# A nanobody against a Streptomyces STAS domain-containing protein

Target, a STAS domain-containing protein from Streptomyces: MTTSPDAEPHAASPSPGPRRTVRLALTGDLDHDTCGDLLRQVRLALREHEGAEELRLDCGELGAVDSMGLSTLLQIHREACRDGIGFRLDDIGPVLKRLLDLTGTYEHLHASQGPTTAADGQHP

Starting nanobody, numbered sequentially rather than by antibody convention: QVQLQESGGGLVQAGGSLRLSCAASGNTSSIIIMGWYRQAPGKEREFVASISMFGYKIYADSVKGRFTISRDNAKNTVYLQMNSLKPEDTAVYYCAVVTSVSGRDDDLFDYWGQGTQVTVSS

This is the structural model for those sequences.
């Protein structure tokens, strides 16, 4: 929270608007060689944008995804949900969409993610 | 590179059972999906069943309730238990895997076995 106090009646409220969204474009392959860098980049972006309500990964320029890549997307989703941050994959091509369907992960990754349900974050 | 070796095919009477195996070797840690397809003479290859790296299973409607796909966590091997076999199940059964995909319109399955014959007699 870094907003200055306001004196105006309709001046900016501390949370005046729509969700804060962090966007990252995925480029090139997502595999064992690149997945660590992506995870680091996401963690840094979320740290630098405190109060983010949604993370969107743009897949329009995404290359090949292997098992490490898929696991990394699931890890990112898990970390975002734990912190109450919504998660979306944007511009998914048809082959990746089918992979997510065939692995049973598409609905999981795109389930509505409001503020985290405290119960999931509270249980061991 | 992934290599696939099917086994367990054969001749069986209608109502019988067979268990197919597909052993993967090579870069097996990259496997996302292992699945089974079949092709009868004069017909197109058709999907039978698949299992993902997370254990999610999908079956074709024609085999649901009769076939069970599973995997051995230690051996990089997928199994297809086929019960209540019918003459219509006669086909060459192929193991196939997905190890990576792009967001473009590419084929999903990128490695295939040589196939194992299953023949179900009346």
């Amino acid at each position: 929270m870094t907003t200055s106090p306001d004196a105006e009646p309709h001046a900016a409220s501390p949370s005046p608007g729509p969700r804060r969204t962090v966007r990252l474009a995925l480029t090139g392959d997502l595999d064992h060689d690149t997945c660590g860098d992506l995870l680091r980049q996401v963690r840094l972006a979320l740290r630098e944008h405190e109060g983010a309500e949604e993370l969107r990964l743009d897949c329009g320029e995404l290359g090949a995804v292997d098992s490490m890549g898929l696991s990394t997307l699931l890890q990112i989703h898990r970390e975002a949900c734990r912190d109450g941050i919504g998660f979306r994959l944007d511009d998914i091509g048809p082959v990746l969409k089918r992979l997510l369907d065939l692995t049973g992960t598409y609905e999981h990754l795109h389930a509505s993610q409001g503020p985290t349900t405290a119960a999931d974050g509270q249980h061991p | 590179q992934v290599q696939l070796q099917e086994s367990g095919g054969g001749l069986v009477q209608a109502g019988g059972s067979l268990r197919l195996s597909c052993a993967a070797s090579g870069n097996t840690s990259s496997i996302i999906i292992m699945g089974w397809y079949r092709q009868a003479p004069g017909k197109e290859r058709e999907f039978v069943a698949s299992i993902s790296m997370f254990g999610y299973k999908i079956y074709a409607d024609s085999v649901k309730g009769r076939f069970t796909i599973s995997r051995d966590n230690a051996k990089n091997t997928v199994y297809l238990q086929m019960n209540s076999l019918k003459p219509e199940d006669t086909a060459v059964y192929y193991c196939a895997v997905v190890t990576s995909v792009s967001g473009r319109d590419d084929d999903l399955f990128d490695y295939w076995g040589q196939g194992t014959q299953v023949t179900v007699s009346s």

All structures and outcomes here were computed, and none was measured.

## The CDR3 tip and CDR2

Versus the starting design, the first incumbent, the G103R, R104G mutant was predicted to bind far worse. The binder's Gly103 had skimmed target loops around Leu62 and Gly93, and its Arg104 had grazed target Val95. The mutant gave no reliable pose, leaving the cause unclear.

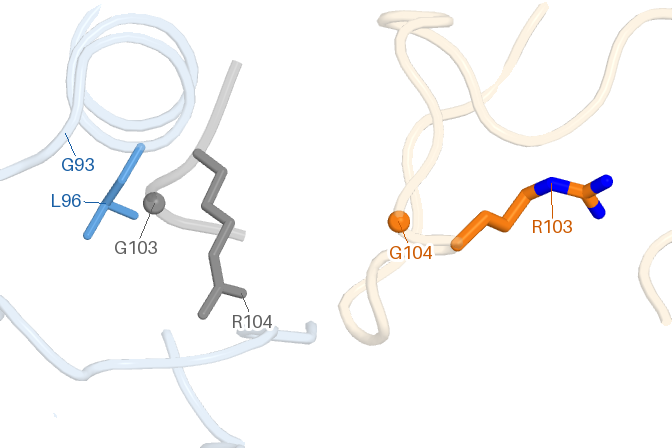
G103R and R104G, overlaid on the earlier pose near target Gly93 and Leu96, with old side chains gray, new ones orange and target residues blue. Only one of the repeated predictions is pictured each time, with dashes for its possible hydrogen bonds; the text follows the consensus of the predictions, so the two can differ.

The Y56H, R104G mutant was predicted to be better able to bind, and became the incumbent. In CDR2, His56 kept the tyrosine's packing on target Thr103 and Gly104 but released Leu102, while the binder's Gly104 made no lasting contact. The smaller ring may have suited this helix end, though either mutation could have been responsible.

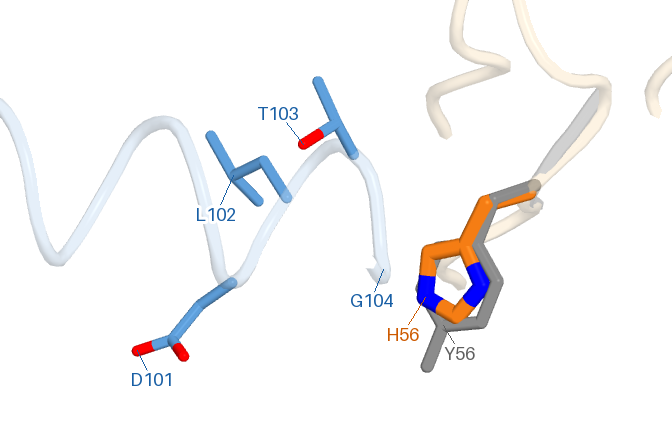
Y56H beside target Leu102, Thr103 and Gly104.

Carrying H56Y and S100T, the binder was impaired in predicted binding. Tyr56 regained target Leu102, but Thr100 only brushed target Ala64 through Asp66, where serine had packed on Asp66. Branching may have crowded that spot, or the larger ring may have been costly.

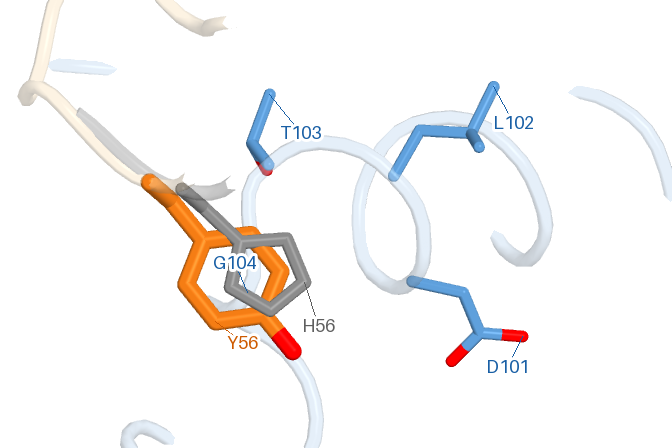
H56Y beside target Leu102, Thr103 and Gly104.

## CDR1 and CDR3 across the target's helices and loops

As a result of I33L and S102Y, predicted affinity was lost. In CDR1, Leu33 held target Leu102 but not Thr103, and the binder's Ser29 lost its backbone hydrogen bond to target Ser67. Tyr102 in CDR3 extended the serine's contact with target Ala64 to Gly63, apparently without compensating.

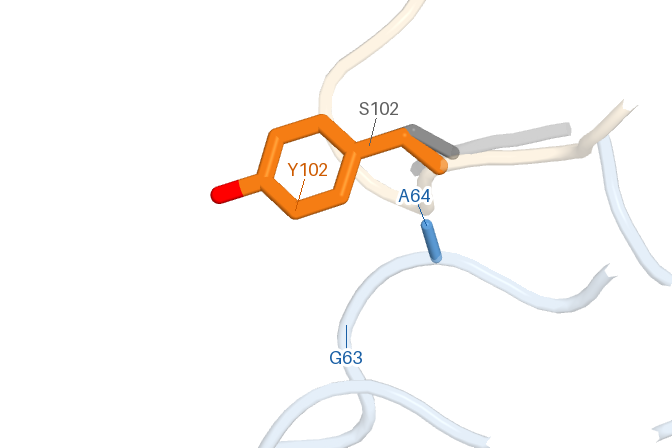
S102Y beside target Gly63 and Ala64.

The K57I, G103R mutant was modelled as a stronger binder and replaced the incumbent. Neither residue at binder position 57 steadily touched the target. Arg103, however, hydrogen-bonded to the backbone of target Cys59 and Asp91, plausibly because its long side chain could reach exposed carbonyls. The binder's Asp105 gained target Val95, while its Ser102 left Ala64. The same Arg103–Gly104 pair had fared badly in the first mutant, so its effect seemed to depend on positions 56 and 57, in a way the contacts did not explain.

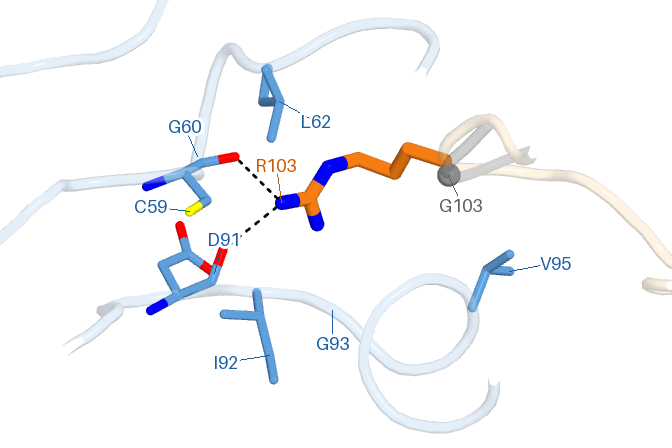
G103R among target Cys59, Gly60, Asp91 and Gly93.

For I33F with T99D, the predicted result was a large loss in binding. Ile33 had packed on target Leu102 and Thr103, and the binder's Thr99 had lain lightly against target Val65 through Ser67. No convincing pose emerged. The ring may have been too bulky, or the new carboxylate repelled by target Asp66.

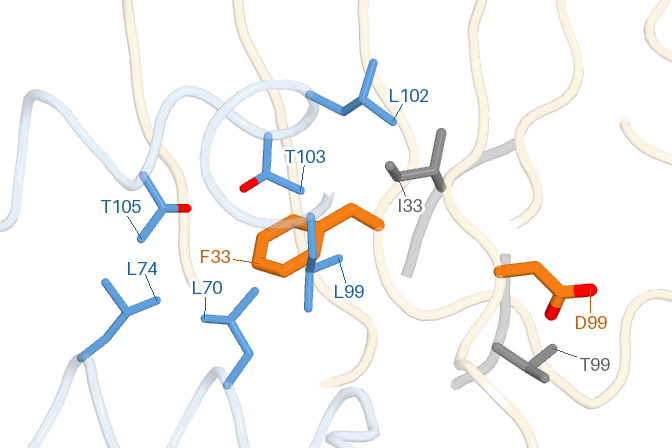
I33F and T99D with target Leu99, Leu102 and Thr103.

Versus the incumbent, S100T with L108G was predicted to bind much worse. Thr100 again sat only loosely by target Asp66, and Gly108 gave up the leucine's packing on target Arg98, Leu99 and Leu102. Uncovering that largely nonpolar helix face probably contributed.

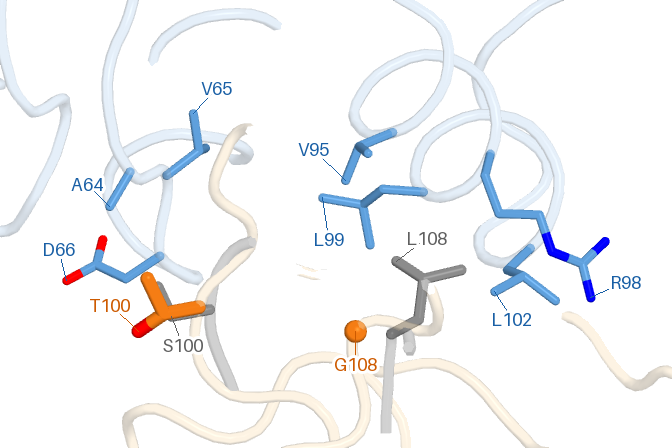
S100T and L108G with target Asp66, Arg98, Leu99 and Leu102.

The I32P, F109V mutant was expected to be less able to bind. Ile32 had spanned target Asp66, Ser67 and Leu99, whereas proline kept only Ser67, whose backbone hydrogen bond passed from binder Ser29 to Ser30. Val109 lost the phenylalanine's light touch on target Leu102. Both shorter side chains seemed to cover less nonpolar surface.

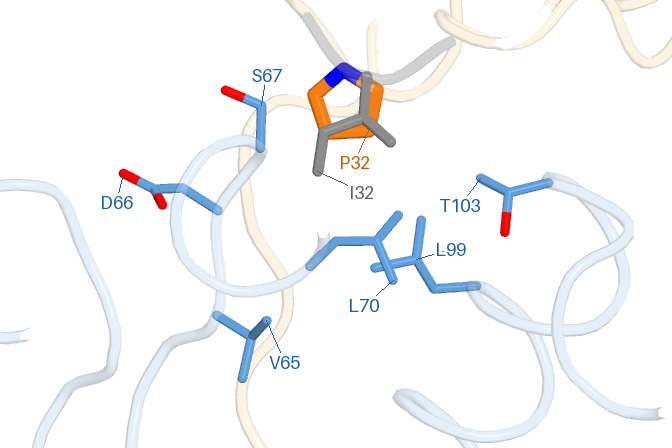
I32P near target Asp66, Ser67 and Leu99.

Carrying I33F and V101Y, the binder was severely impaired in predicted binding. The incumbent's Val101 made a backbone-to-backbone hydrogen bond with target Val65 and packed on Val95 and Leu99. With aromatic rings replacing both it and Ile33, no dependable pose remained, perhaps for lack of room.

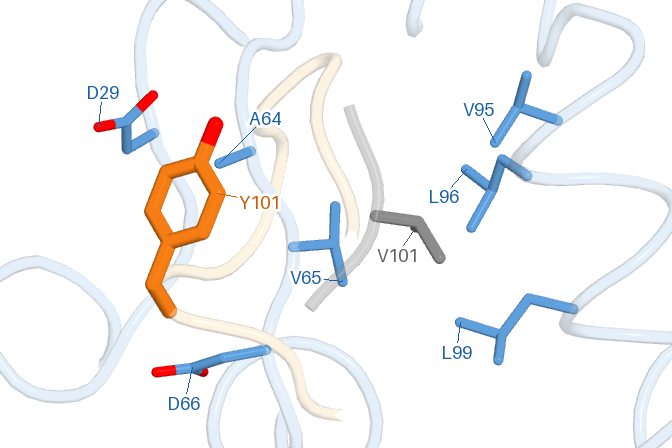
V101Y, overlaid on the earlier pose, among target Val65, Val95 and Leu99.

With V101K and L108I, much predicted affinity was lost. The model could not place the binder confidently. Ile108 preserved the nonpolar character suited to target Leu99 and Leu102, so the likelier problem was a charged lysine where valine had met target Val95 and Leu99.

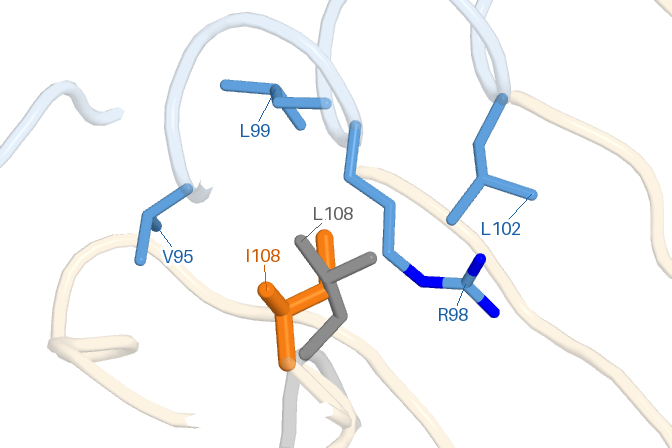
L108I beside target Arg98, Leu99 and Leu102.

## Around the target's Leu102 and Thr103

The S52P, D106S mutant was computed to be a far weaker binder. Pro52 still packed on target Thr103, and Ser106 grazed target Arg98 as the aspartate had. Yet the binder's Phe54 lost target Thr103 and Thr105, and its His56 lost Thr103. Proline may have distorted CDR2, although removing a negative charge near Arg98 could also have mattered.

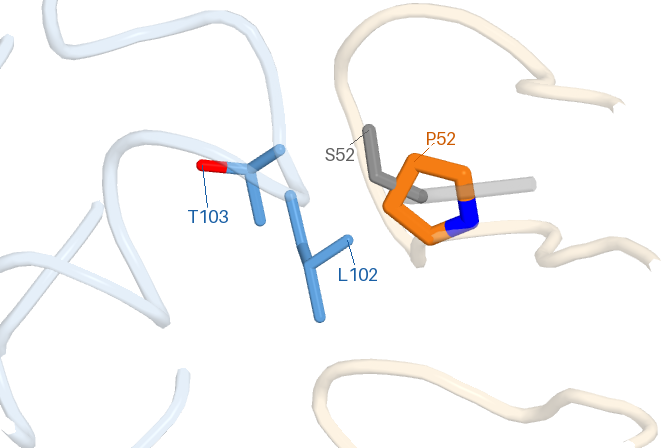
S52P beside target Leu102 and Thr103.

For I33K with V101I, predicted binding fell far below the incumbent's. No trustworthy pose was found. Lysine brought charge to where Ile33 had met target Leu102 and Thr103, and even isoleucine's extra carbon may have crowded the site beside target Val95.

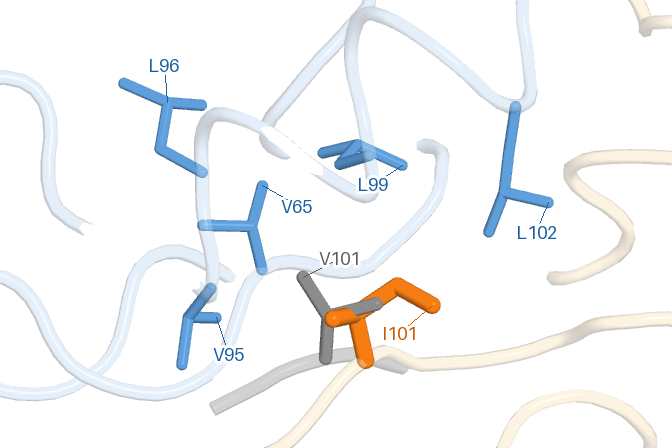
V101I among target Val65, Val95 and Leu99.

Versus the incumbent, S29M with I33V was predicted to bind better, and both mutations were carried forward. Met29 gave up the backbone hydrogen bond to target Ser67, and Val33 only skimmed target Leu99, Leu102 and Thr103. These lighter contacts did not explain the gain, though a smaller residue 33 may have let its neighbors settle.

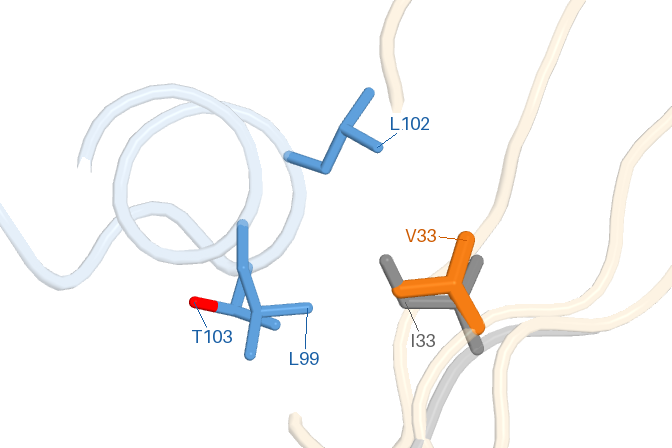
I33V near target Leu99, Leu102 and Thr103.

The H56K, L108I mutant was expected to be about as able to bind, so the incumbent stayed. Lys56 packed on target Thr103 and Gly104 as histidine had, suggesting that a ring was unnecessary. Ile108 kept target Arg98 and traded Val95 and Leu99 for Leu102, while the binder's Val101 picked up target Leu96.

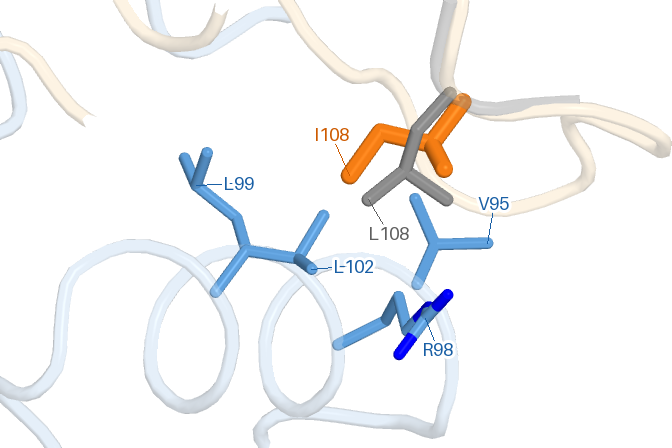
L108I along target Val95, Arg98, Leu99 and Leu102.

## The rim and center of the contact surface

Carrying F54Y and R103Q, the binder was essentially unchanged in predicted binding and was not kept. Tyr54 retained the phenylalanine's packing on target Leu70, Leu74, Thr103 and Thr105. The incumbent's Arg103 by now also packed on target Gly60 and formed a salt bridge with Asp91. Glutamine lost both but hydrogen-bonded to the backbone of target Cys59 and Gly93, so a neutral donor apparently sufficed. Binder Val33 and Leu108 gained packing on target Leu102, while binder Asp105 left Val95.

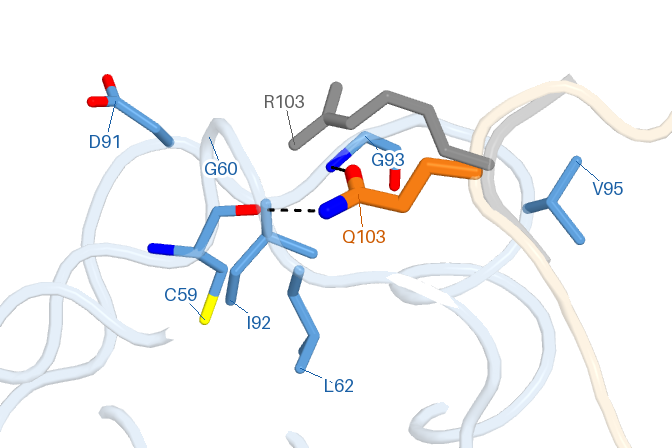
R103Q among target Cys59, Asp91 and Gly93.

As a result of S50R and F109Y, predicted affinity dropped sharply. The binder's Ser50 had just reached target Leu102, and its Phe109 had packed there. With no credible pose, one could only suspect that a bulky charge or an added hydroxyl suited that leucine poorly.

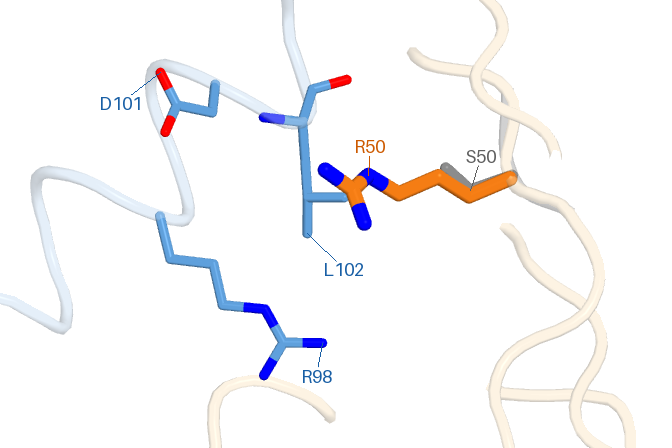
S50R, overlaid on the earlier pose, near target Arg98, Asp101 and Leu102.

The I32M, L108I mutant was modelled as a roughly equivalent binder, and the incumbent stood. Met32 kept target Asp66, Ser67 and Leu99 and also reached Leu70, while Ile108 exchanged target Leu99 for Leu102. Both sites seemed to accept another sizeable nonpolar side chain.

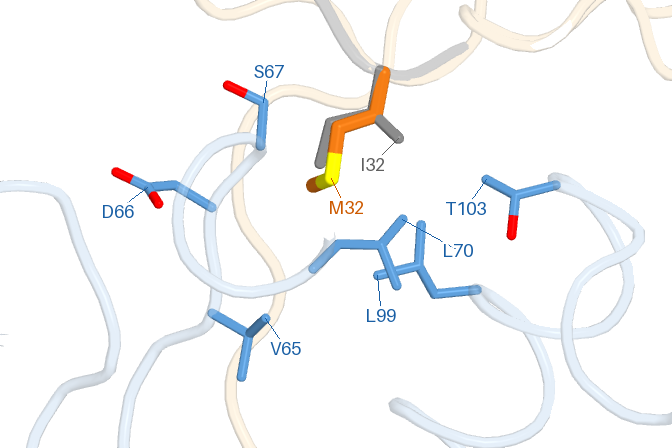
I32M among target Asp66, Ser67, Leu70 and Leu99.

For H56Y with V101D, the outcome was a steep loss in predicted binding. No pose could be trusted. Tyr56 had docked against target Thr103 and Gly104 in earlier designs, so the likelier cause was a carboxylate placed against target Val95 and Leu99.

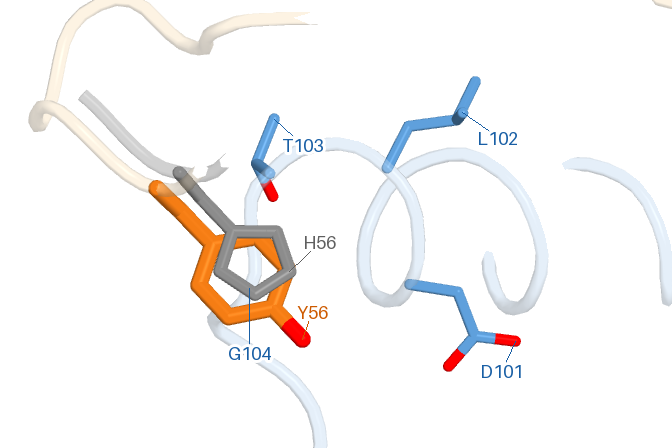
H56Y beside target Leu102, Thr103 and Gly104.

## What the target wants from a binder

The best design carried S29M, I33V, Y56H, K57I, G103R and R104G. It had a confidently modelled interface and was predicted to bind far better than the start.

Final nanobody: QVQLQESGGGLVQAGGSLRLSCAASGNTMSIIVMGWYRQAPGKEREFVASISMFGHIIYADSVKGRFTISRDNAKNTVYLQMNSLKPEDTAVYYCAVVTSVSRGDDDLFDYWGQGTQVTVSS

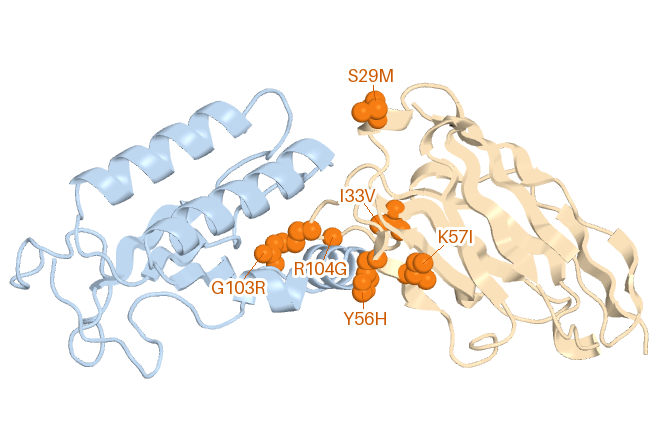
The final complex, with the target pale blue, the binder pale orange and side chains differing from the start as orange spheres.

Because mutations came in pairs, preferences at single positions remained inferences. The predictions favored nonpolar cover for the target's Val95, Leu99 and Leu102: on the binder, valine at 101 with its backbone bonded to target Val65, leucine or isoleucine at 108, isoleucine or methionine at 32, and phenylalanine at 109. Binder position 33 did best with a compact valine.

In CDR2, they favored an aromatic residue at 54 against target Leu70 and Leu74, serine at 52, and histidine or lysine at 56 beside target Thr103. In CDR3, they favored serine at 100 against target Asp66 and a long hydrogen-bond donor at 103, arginine or glutamine, reaching the backbone of target Cys59.

They disfavored every mutant that replaced the binder's Val101, along with those carrying leucine, phenylalanine or lysine at 33, proline at 32 or 52, threonine at 100, glycine at 108, or arginine at 50.